# Antibody Fv variants against a DUF721 domain-containing protein

Target, a DUF721 domain-containing protein from the Cyanobacteriota/Melainabacteria group (residues unprefixed): MAEKLGNILDGLNYGIGQTIKVCEQLNLWAGINDDRVKKNTEAVSIRKKVLIVLTSSSAWAQELTFLKVELIKKFNALARCEAIVDIKFSPKLVGDRHA

Starting Fv (heavy chain H:, light chain L:, each numbered sequentially): VH: EVQLVQSGAEVKKPGASVKVSCKASGYTFDDFGIHWVRQAPGQGLEWIGYIFPYLGMLTYARKFQGRVTMTADTSTSTVYMELSSLRSEDTAVYYCARRPDGRGLGFRYWGQGTLVTVSS VL: DVQVTQSPSSLSASVGDRVTITCRSSQSLRDSDGINYLSWYLHKPGKAPQLLIYEASNLASGVPDRFSGSGSGTDFTLTISSLQPEDFATYYCQQTGHGSVTFGQGTKVEIK

Folding the sequences together gives this model.
């Protein structure tokens, strides 16, 4: 039972392990910001070492874009590696629906 | 009413440093970043950098990296820009500026400017 | 490194003339929500720059409607429909779309 479960989990772990690692790295975003930044931002993915962060407004996206070099340094310090090389700040789409 | 009031004119020798202040009023100081811009005589506008006081985080334009230091004092609602190793080409009017309250990323509010003269 | 280039560098005009100034960016200033991060300023000696246009086409508060902005992506235009005596100044475009700020070199509008 334990060996068969371990083998099944190993087969699943490639995709799930990558998802869990990305989720753990996304959580680092909350660790480098104060409550007001956290309230207005949501880290949603990492693609080719680019962290995608949604903001509550275009103004927040622009303010944080001016700070991205420092934010990358802080993020990678918490990750203890070069987890990201860039951050893209995008405002959330209002009224967007899944077709 | 949003106001940015800068310190007075300065005369400096080459190699010295200058520290210009920008006192903000009429809004919540921590909610907005402050930009610094200069204009040398006969030249265009030149961005120096940006500081977001609440986070204490900043970005310097590449040209000024290593010579500029920006700080903020939340207790007095004041940002500072210090430029070191001054040369004659650093003679300019220095401005602080802020974006509008709502949407828009232009610099809506400007300080009155601070003339810094670097002369031998 | 986003560069913005204005044209012309200077021009001479009379009161009442229609004036057009262009700004070209080395990279697109249009973001994924369709906003163009380009602003226009008027600057007179001894005064702080004055914001005229933001987001390429939006008139800033208190700016007369003879000023208008157009364009998208990399090519932008400031138009003054009927030049007034107070409009003789230097005009700058400015990009803010890539985590930095770049001003164009300026366009001096002089009295003919």
């Amino acid at each position: 039972m334990a060996e068969k479960l371990g083998n099944i989990l190993d087969g699943l772990n490639y995709g799930i392990g990558q998802t869990i690692k990305v989720c753990e790295q996304l959580n680092l975003w909350a660790g480098i910001n104060d409550d007001r930044v956290k309230k207005n931002t949501e880290a949603v993915s990492i693609r080719k070492k680019v962290l995608i962060v949604l903001t509550s407004s275009s103004a927040w996206a622009q303010e944080l874009t001016f700070l991205k070099v420092e934010l990358i340094k802080k993020f990678n310090a918490l990750a203890r590696c070069e987890a990201i090389v860039d951050i893209k700040f995008s405002p959330k789409l209002v009224g967007d629906r899944h077709a | 009413e949003v106001q940015l009031v800068q310190s007075g004119a300065e005369v400096k020798k080459p190699g010295a440093s200058v520290k210009v202040s920008c006192k903000a009023s009429g809004y919540t100081f921590d909610d907005f970043g402050i930009h610094w811009v200069r204009q040398a005589p006969g030249q265009g506008l030149e961005w120096i950098g940006y500081i977001f006081p609440y986070l204490g985080m900043l970005t310097y334009a590449r040209k000024f990296q290593g010579r500029v230091t920006m700080t903020a004092d939340t207790s007095t609602s004041t940002v500072y820009m210090e430029l070191s190793s001054l040369r004659s080409e650093d003679t300019a009017v220095y401005y602080c500026a802020r974006r509008p309250d709502g949407r828009g990323l232009g610099f809506r509010y400007w300080g009155q400017g601070t003339l810094v003269t670097v002369s031998s | 490194d986003v560069q913005v280039t204005q044209s012309p560098s200077s021009l001479s005009a009379s009161v009442g003339d229609r004036v057009t100034i262009t700004c070209r960016s080395s990279q697109s200033l249009r973001d994924s929500d369709g906003i163009n991060y380009l602003s226009w300023y008027l600057h007179k000696p001894g005064k702080a720059p004055q914001l005229l246009i933001y987001e390429a086409s939006n008139l800033a508060s208190g700016v007369p409607d003879r000023f208008s902005g157009s364009g998208s992506g990399t090519d932008f235009t400031l138009t003054i429909s009927s030049l007034q005596p107070e409009d003789f100044a230097t005009y700058y475009c400015q990009q803010t779309g890539h985590g930095s700020v770049t001003f164009g070199q300026g366009t001096k509008v002089e009295i003919k």

All structures and outcomes are computed, with effects taken from a prediction model's score for the interface, and none is confirmed by experiment.

## H:Y54->N and H:R103->G

The pair H:Y54->N and H:R103->G is superior to the start by the score and becomes the reference, the design on which further trials build. In CDR-H2, asparagine keeps the hydrogen bond to D34 but gives up the ring's packing against D34 and R36. In CDR-H3, the arginine only grazes S58, whereas the glycine backbone hydrogen-bonds to S58 and D96 in a shifted pose. Removing the long side chain may let the loop settle closer, though neither replacement is tested alone.

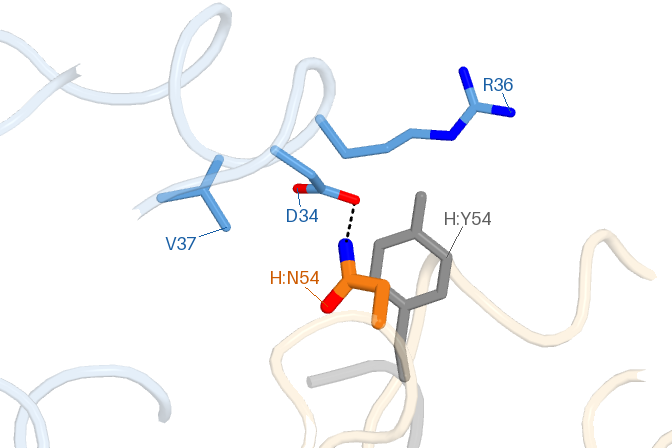
H:Y54->N beside D34, R36 and V37, with the old side chain gray, the new one orange and target residues blue. These views use one predicted model apiece and draw its polar contacts as dashes; the discussion ignores those that don't recur across predictions.

## H:M57->L and L:T96->K

With H:M57->L and L:T96->K, the design is far inferior to the reference. The CDR-H2 methionine spans L67, E70, L71 and K74, while the shorter, branched leucine reaches only L67 and K74. In CDR-L3, lysine stays against F66 but loses threonine's hydrogen bond and packing with Q62. Several contacts with S58 also disappear, so the cost may be spread across the interface.

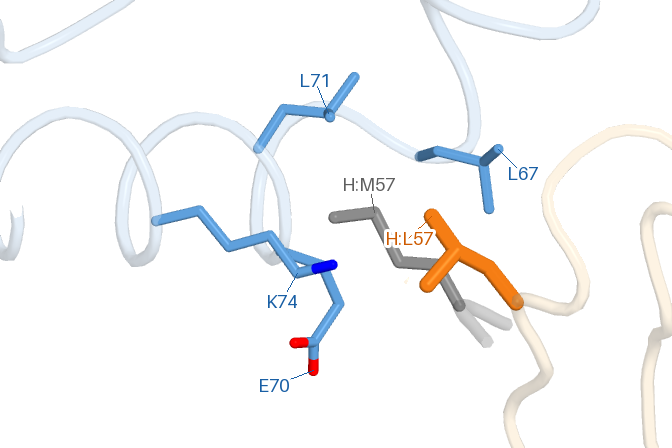
H:M57->L with L67, E70, L71 and K74.

## H:R108->E and L:I35->L

The score ranks H:R108->E with L:I35->L as inferior. The CDR-H3 arginine merely brushes A99, and glutamate finds no lasting partner. In CDR-L1, isoleucine rests against S58, which leucine hardly reaches, and L:T96 also loses its packing on Q62. Looser light-chain packing is a plausible cause, although the charge reversal may contribute.

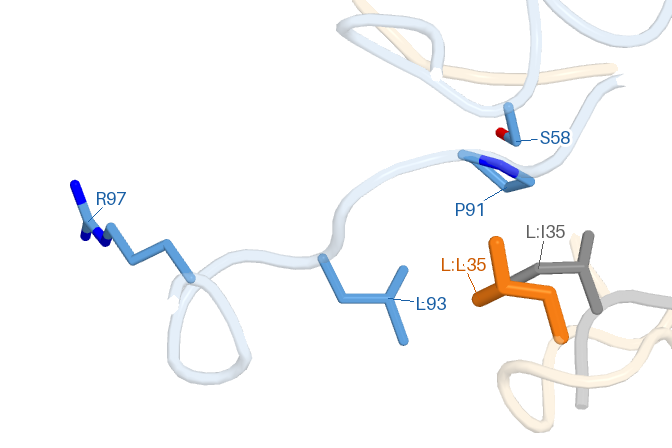
L:I35->L with S58, P91, L93 and R97.

## H:Y50->M, H:P100->Y, H:R108->P and L:E55->W

Combining H:Y50->M, H:P100->Y, H:R108->P and L:E55->W gives a far inferior design. No reliable pose is predicted, so only the old contacts are informative. H:Y50 hydrogen-bonds to E63 and lies against F66 and L67, L:E55 bonds to S58 and pairs with R97, and the other two residues sit by A99. Methionine and tryptophan lack the hydroxyl and charge behind those polar contacts, which may account for part of the loss.

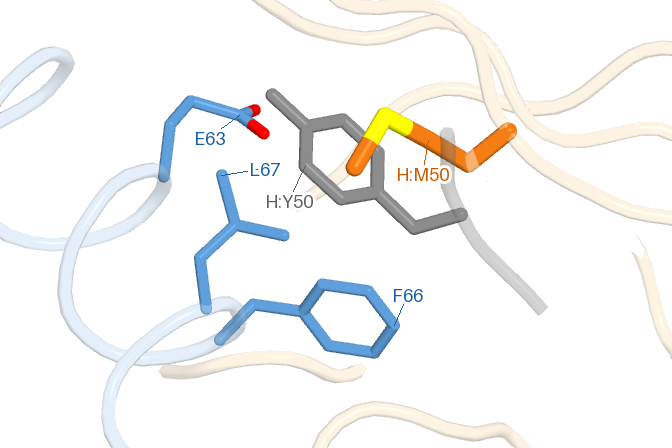
H:Y50->M with E63, F66 and L67.

## L:Y37->D and L:N58->I

The light-chain replacements L:Y37->D and L:N58->I are inferior by the score. The CDR-L1 tyrosine covers S58 and Q62, and the CDR-L2 asparagine lightly touches R97, but neither successor holds a contact. The bond from H:N54 to D34 also goes. Aspartate is probably too short and polar to stand in for the ring.

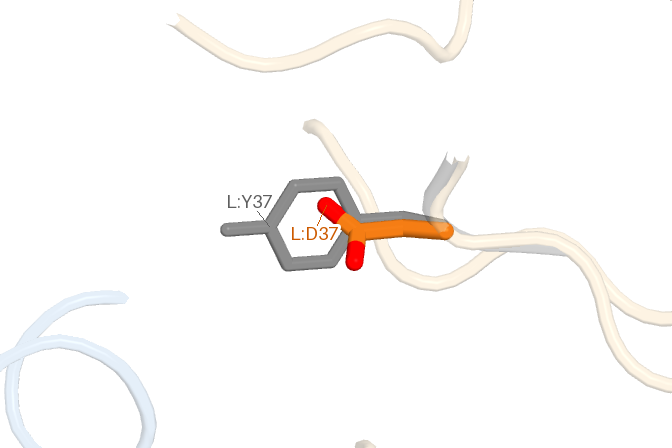
L:Y37->D, with the old binder laid onto the new pose.

## H:M57->K, H:G103->E, L:Y37->V and L:S61->L

The variant carrying H:M57->K, H:G103->E, L:Y37->V and L:S61->L is far inferior, and its pose is too uncertain to interpret. Judging from the reference, lysine brings a charge to the L67 and L71 patch, glutamate may hinder the backbone approach to S58 and D96, and valine removes the ring over Q62. L:S61 bonds to A99 through its backbone, so the effect of leucine there is unclear.

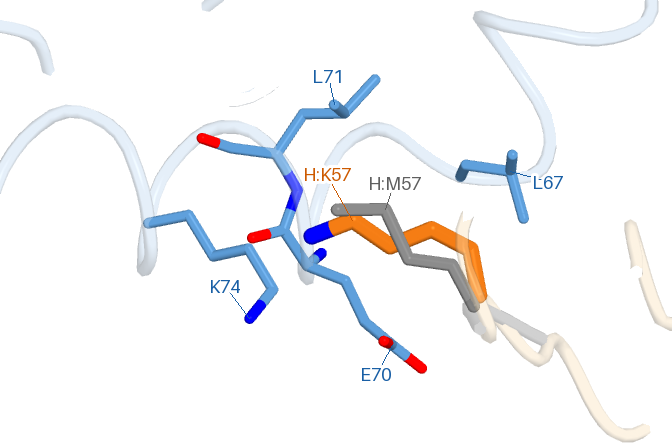
H:M57->K laid onto the earlier pose, with L67, E70, L71 and K74.

## H:N54->Y and H:R99->F

Together, H:N54->Y and H:R99->F are superior by the score, and both enter the reference. As the pose shifts, tyrosine trades the D34 bond for one to R36 and packs against R36 and W60. In CDR-H3, phenylalanine gives up arginine's salt bridge to E63 and lies against Q62 and F66. H:D31 loses its salt bridge to R36, but the backbones of H:G33 and H:P100 gain bonds to E63 and Q62, respectively. Aromatic packing and these bonds appear to outweigh the lost charge pairs.

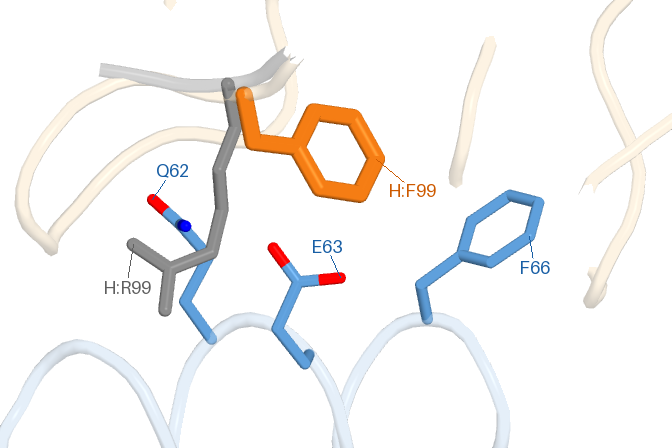
H:R99->F with Q62, E63 and F66, the old binder laid onto the new pose.

## H:G103->R and L:G99->S

Against the new reference, H:G103->R with L:G99->S is inferior. Arginine keeps glycine's backbone bond to Q62. The CDR-L3 serine turns a glancing contact into hydrogen bonds with the backbone of F66, K68 and V69. These contacts do not explain the decline; one possibility is that CDR-H3 benefits from glycine's flexibility.

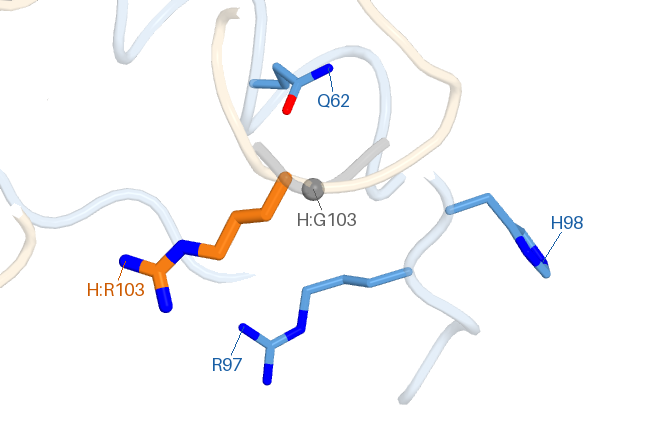
H:G103->R with Q62, R97 and H98 of the target.

## H:Y50->M and H:F52->M

Two CDR-H2 replacements, H:Y50->M and H:F52->M, prove far inferior by the score. The methionines still cover W60, E63, F66 and L67, but the tyrosine's bond to E63 is gone, as is that from H:P100 to Q62. A new bond from H:H35 to E63 does not make up the difference. Flexible chains seemingly touch the same residues without fitting as well as rigid rings.

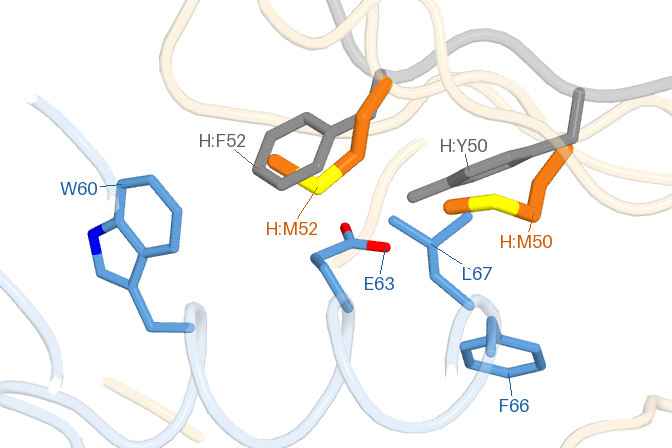
H:Y50->M and H:F52->M with W60, E63, F66 and L67.

## H:Y54->W, H:L105->M, L:D33->G and L:Y37->R

An inferior design results from H:Y54->W, H:L105->M, L:D33->G and L:Y37->R. Tryptophan extends to D34 and V37 but forfeits the R36 hydrogen bond, and methionine keeps Q62 while losing F66. In CDR-L1, glycine drops the contact with K88 and arginine that with T65. The larger ring apparently cannot offset these scattered losses.

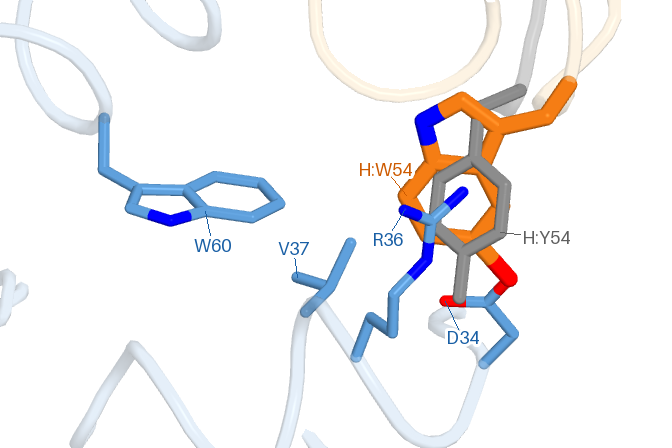
H:Y54->W with D34, R36, V37 and W60, the old binder laid onto the new pose.

## H:F99->Y and H:L105->R

The CDR-H3 pair H:F99->Y and H:L105->R is inferior by the score. Tyrosine meets Q62 and F66 just as phenylalanine does. Arginine adds hydrogen bonds to Q62 and T65, but abandons leucine's contact with F66 and comes close to R97. Repulsion between like charges and reduced hydrophobic cover are plausible costs.

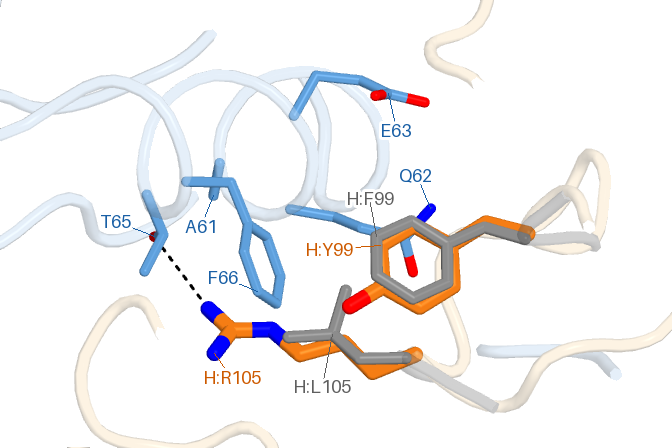
H:F99->Y and H:L105->R with Q62, E63, T65 and F66, the old binder laid onto the new pose.

## H:Y50->N and H:L105->I

By the score, H:Y50->N with H:L105->I is far inferior. Asparagine retains F66 but reaches neither E63 nor L67, while isoleucine keeps F66 and moves from Q62 to T65. Each variant so far lacking H:Y50 falls sharply, which suggests that its ring and hydroxyl matter, although it is never replaced alone.

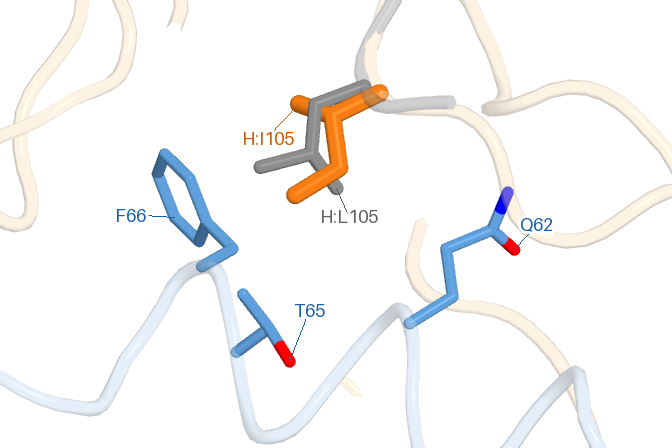
H:L105->I with Q62, T65 and F66.

## H:F32->M, H:F52->M, L:S32->G and L:D33->K

The set H:F32->M, H:F52->M, L:S32->G and L:D33->K is inferior to the reference. In an altered pose, H:M32 in CDR-H1 exchanges A59 for W60, and H:M52 keeps L67 but loses W60 and E63. Glycine removes the serine's bond to D86, and lysine leaves K88 for P91 and L93, perhaps repelled by the like charge. Both the missing rings and the missing polar contact may contribute.

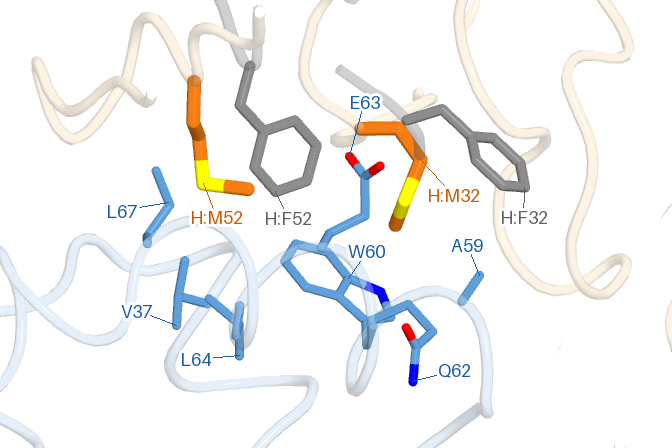
H:F32->M and H:F52->M with A59, W60, E63 and L67.

## H:D31->N, H:Y54->R, H:G104->K and L:L59->E

Introducing H:D31->N, H:Y54->R, H:G104->K and L:L59->E leaves the design inferior by the score. Asparagine gains a bond to R36. Arginine pairs with D34, but loses tyrosine's hold on W60 and places a positive charge beside R36. The other two positions make little contact before or after. The pose moves and H:F99 parts from F66, so repulsion and poorer central packing may outweigh the new salt bridge.

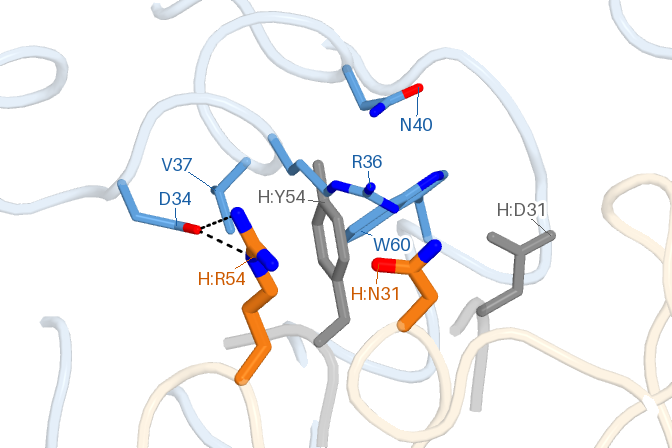
H:D31->N and H:Y54->R with D34, R36, V37 and W60.

## H:F32->Y, H:Y54->A, H:P100->R and L:G99->S

The combination of H:F32->Y, H:Y54->A, H:P100->R and L:G99->S is superior by the score and becomes the reference. H:Y32 preserves the packing on A59 and E63, and H:R100 keeps the backbone bond to Q62 while releasing A99. With the pose shifted, the small H:A54 still meets R36 and W60, now bonding to R36 through its backbone. L:S99 again bonds to the backbone of F66, K68 and V69, and rests against L67 and V69. Since the same serine appears in an inferior variant alongside H:R103, these bonds alone do not guarantee a gain.

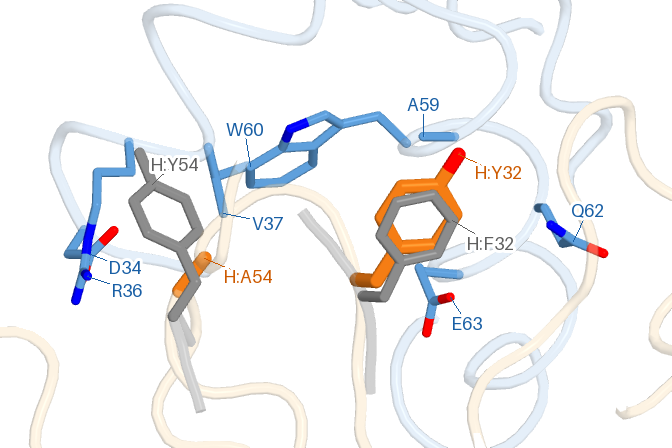
H:F32->Y and H:Y54->A with R36, A59, W60 and E63.

## H:F99->I and H:L105->Y

The replacements H:F99->I and H:L105->Y are about level with the reference by the score and are not carried forward. Isoleucine keeps only E63, giving up Q62 and F66, while tyrosine covers all three and hydrogen-bonds to E63. A ring at one CDR-H3 position may thus compensate for its loss at the other.

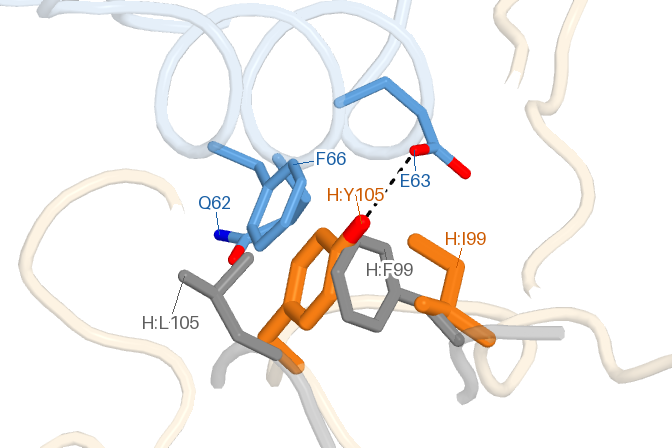
H:F99->I and H:L105->Y with Q62, E63 and F66.

## The resulting design and the target's preferences

The best design carries H:F32->Y, H:Y54->A, H:R99->F, H:P100->R, H:R103->G and L:G99->S. It is far superior to the start by the score, and its interface is predicted with confidence.

Its sequence: VH: EVQLVQSGAEVKKPGASVKVSCKASGYTFDDYGIHWVRQAPGQGLEWIGYIFPALGMLTYARKFQGRVTMTADTSTSTVYMELSSLRSEDTAVYYCARFRDGGGLGFRYWGQGTLVTVSS VL: DVQVTQSPSSLSASVGDRVTITCRSSQSLRDSDGINYLSWYLHKPGKAPQLLIYEASNLASGVPDRFSGSGSGTDFTLTISSLQPEDFATYYCQQTGHSSVTFGQGTKVEIK

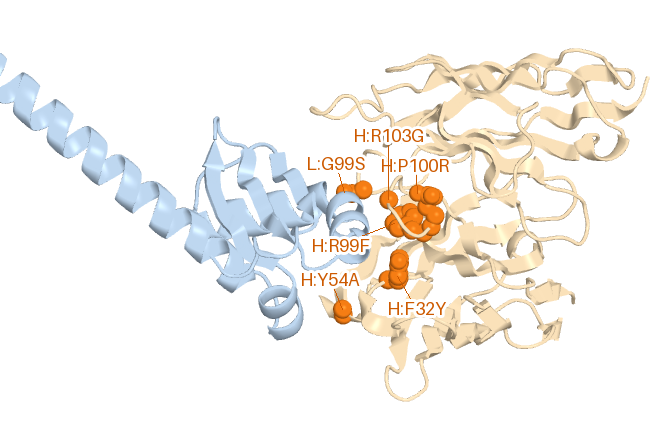
The whole final complex, with the target pale blue, the binder pale orange and side chains that differ from the start as orange spheres.

Because replacements come in groups, preferences at single positions are inferences. The predictions favor aromatic and hydrophobic cover of the helical surface from W60 to L67. The clearest case is H:Y50, which bonds to E63 while lying against F66 and L67. Around it they favor rings at H:32 and H:52, methionine at H:57 reaching toward L71 and K74, and a ring paired with an aliphatic side chain at H:99 and H:105.

At the rim, the favored design has glycine at H:103 and a neutral residue at H:54, where alanine suffices. Small polar side chains supply the anchors: H:D30 for R36, L:S32 for D86, L:D33 for K88, and L:S99 for the backbone around K68. The predictions disfavor variants that swap the H:50 or H:52 rings for flexible or short chains, remove the L:Y37 ring, uncover F66, or bring positive charge close to R36 or R97, even when new hydrogen bonds form in exchange.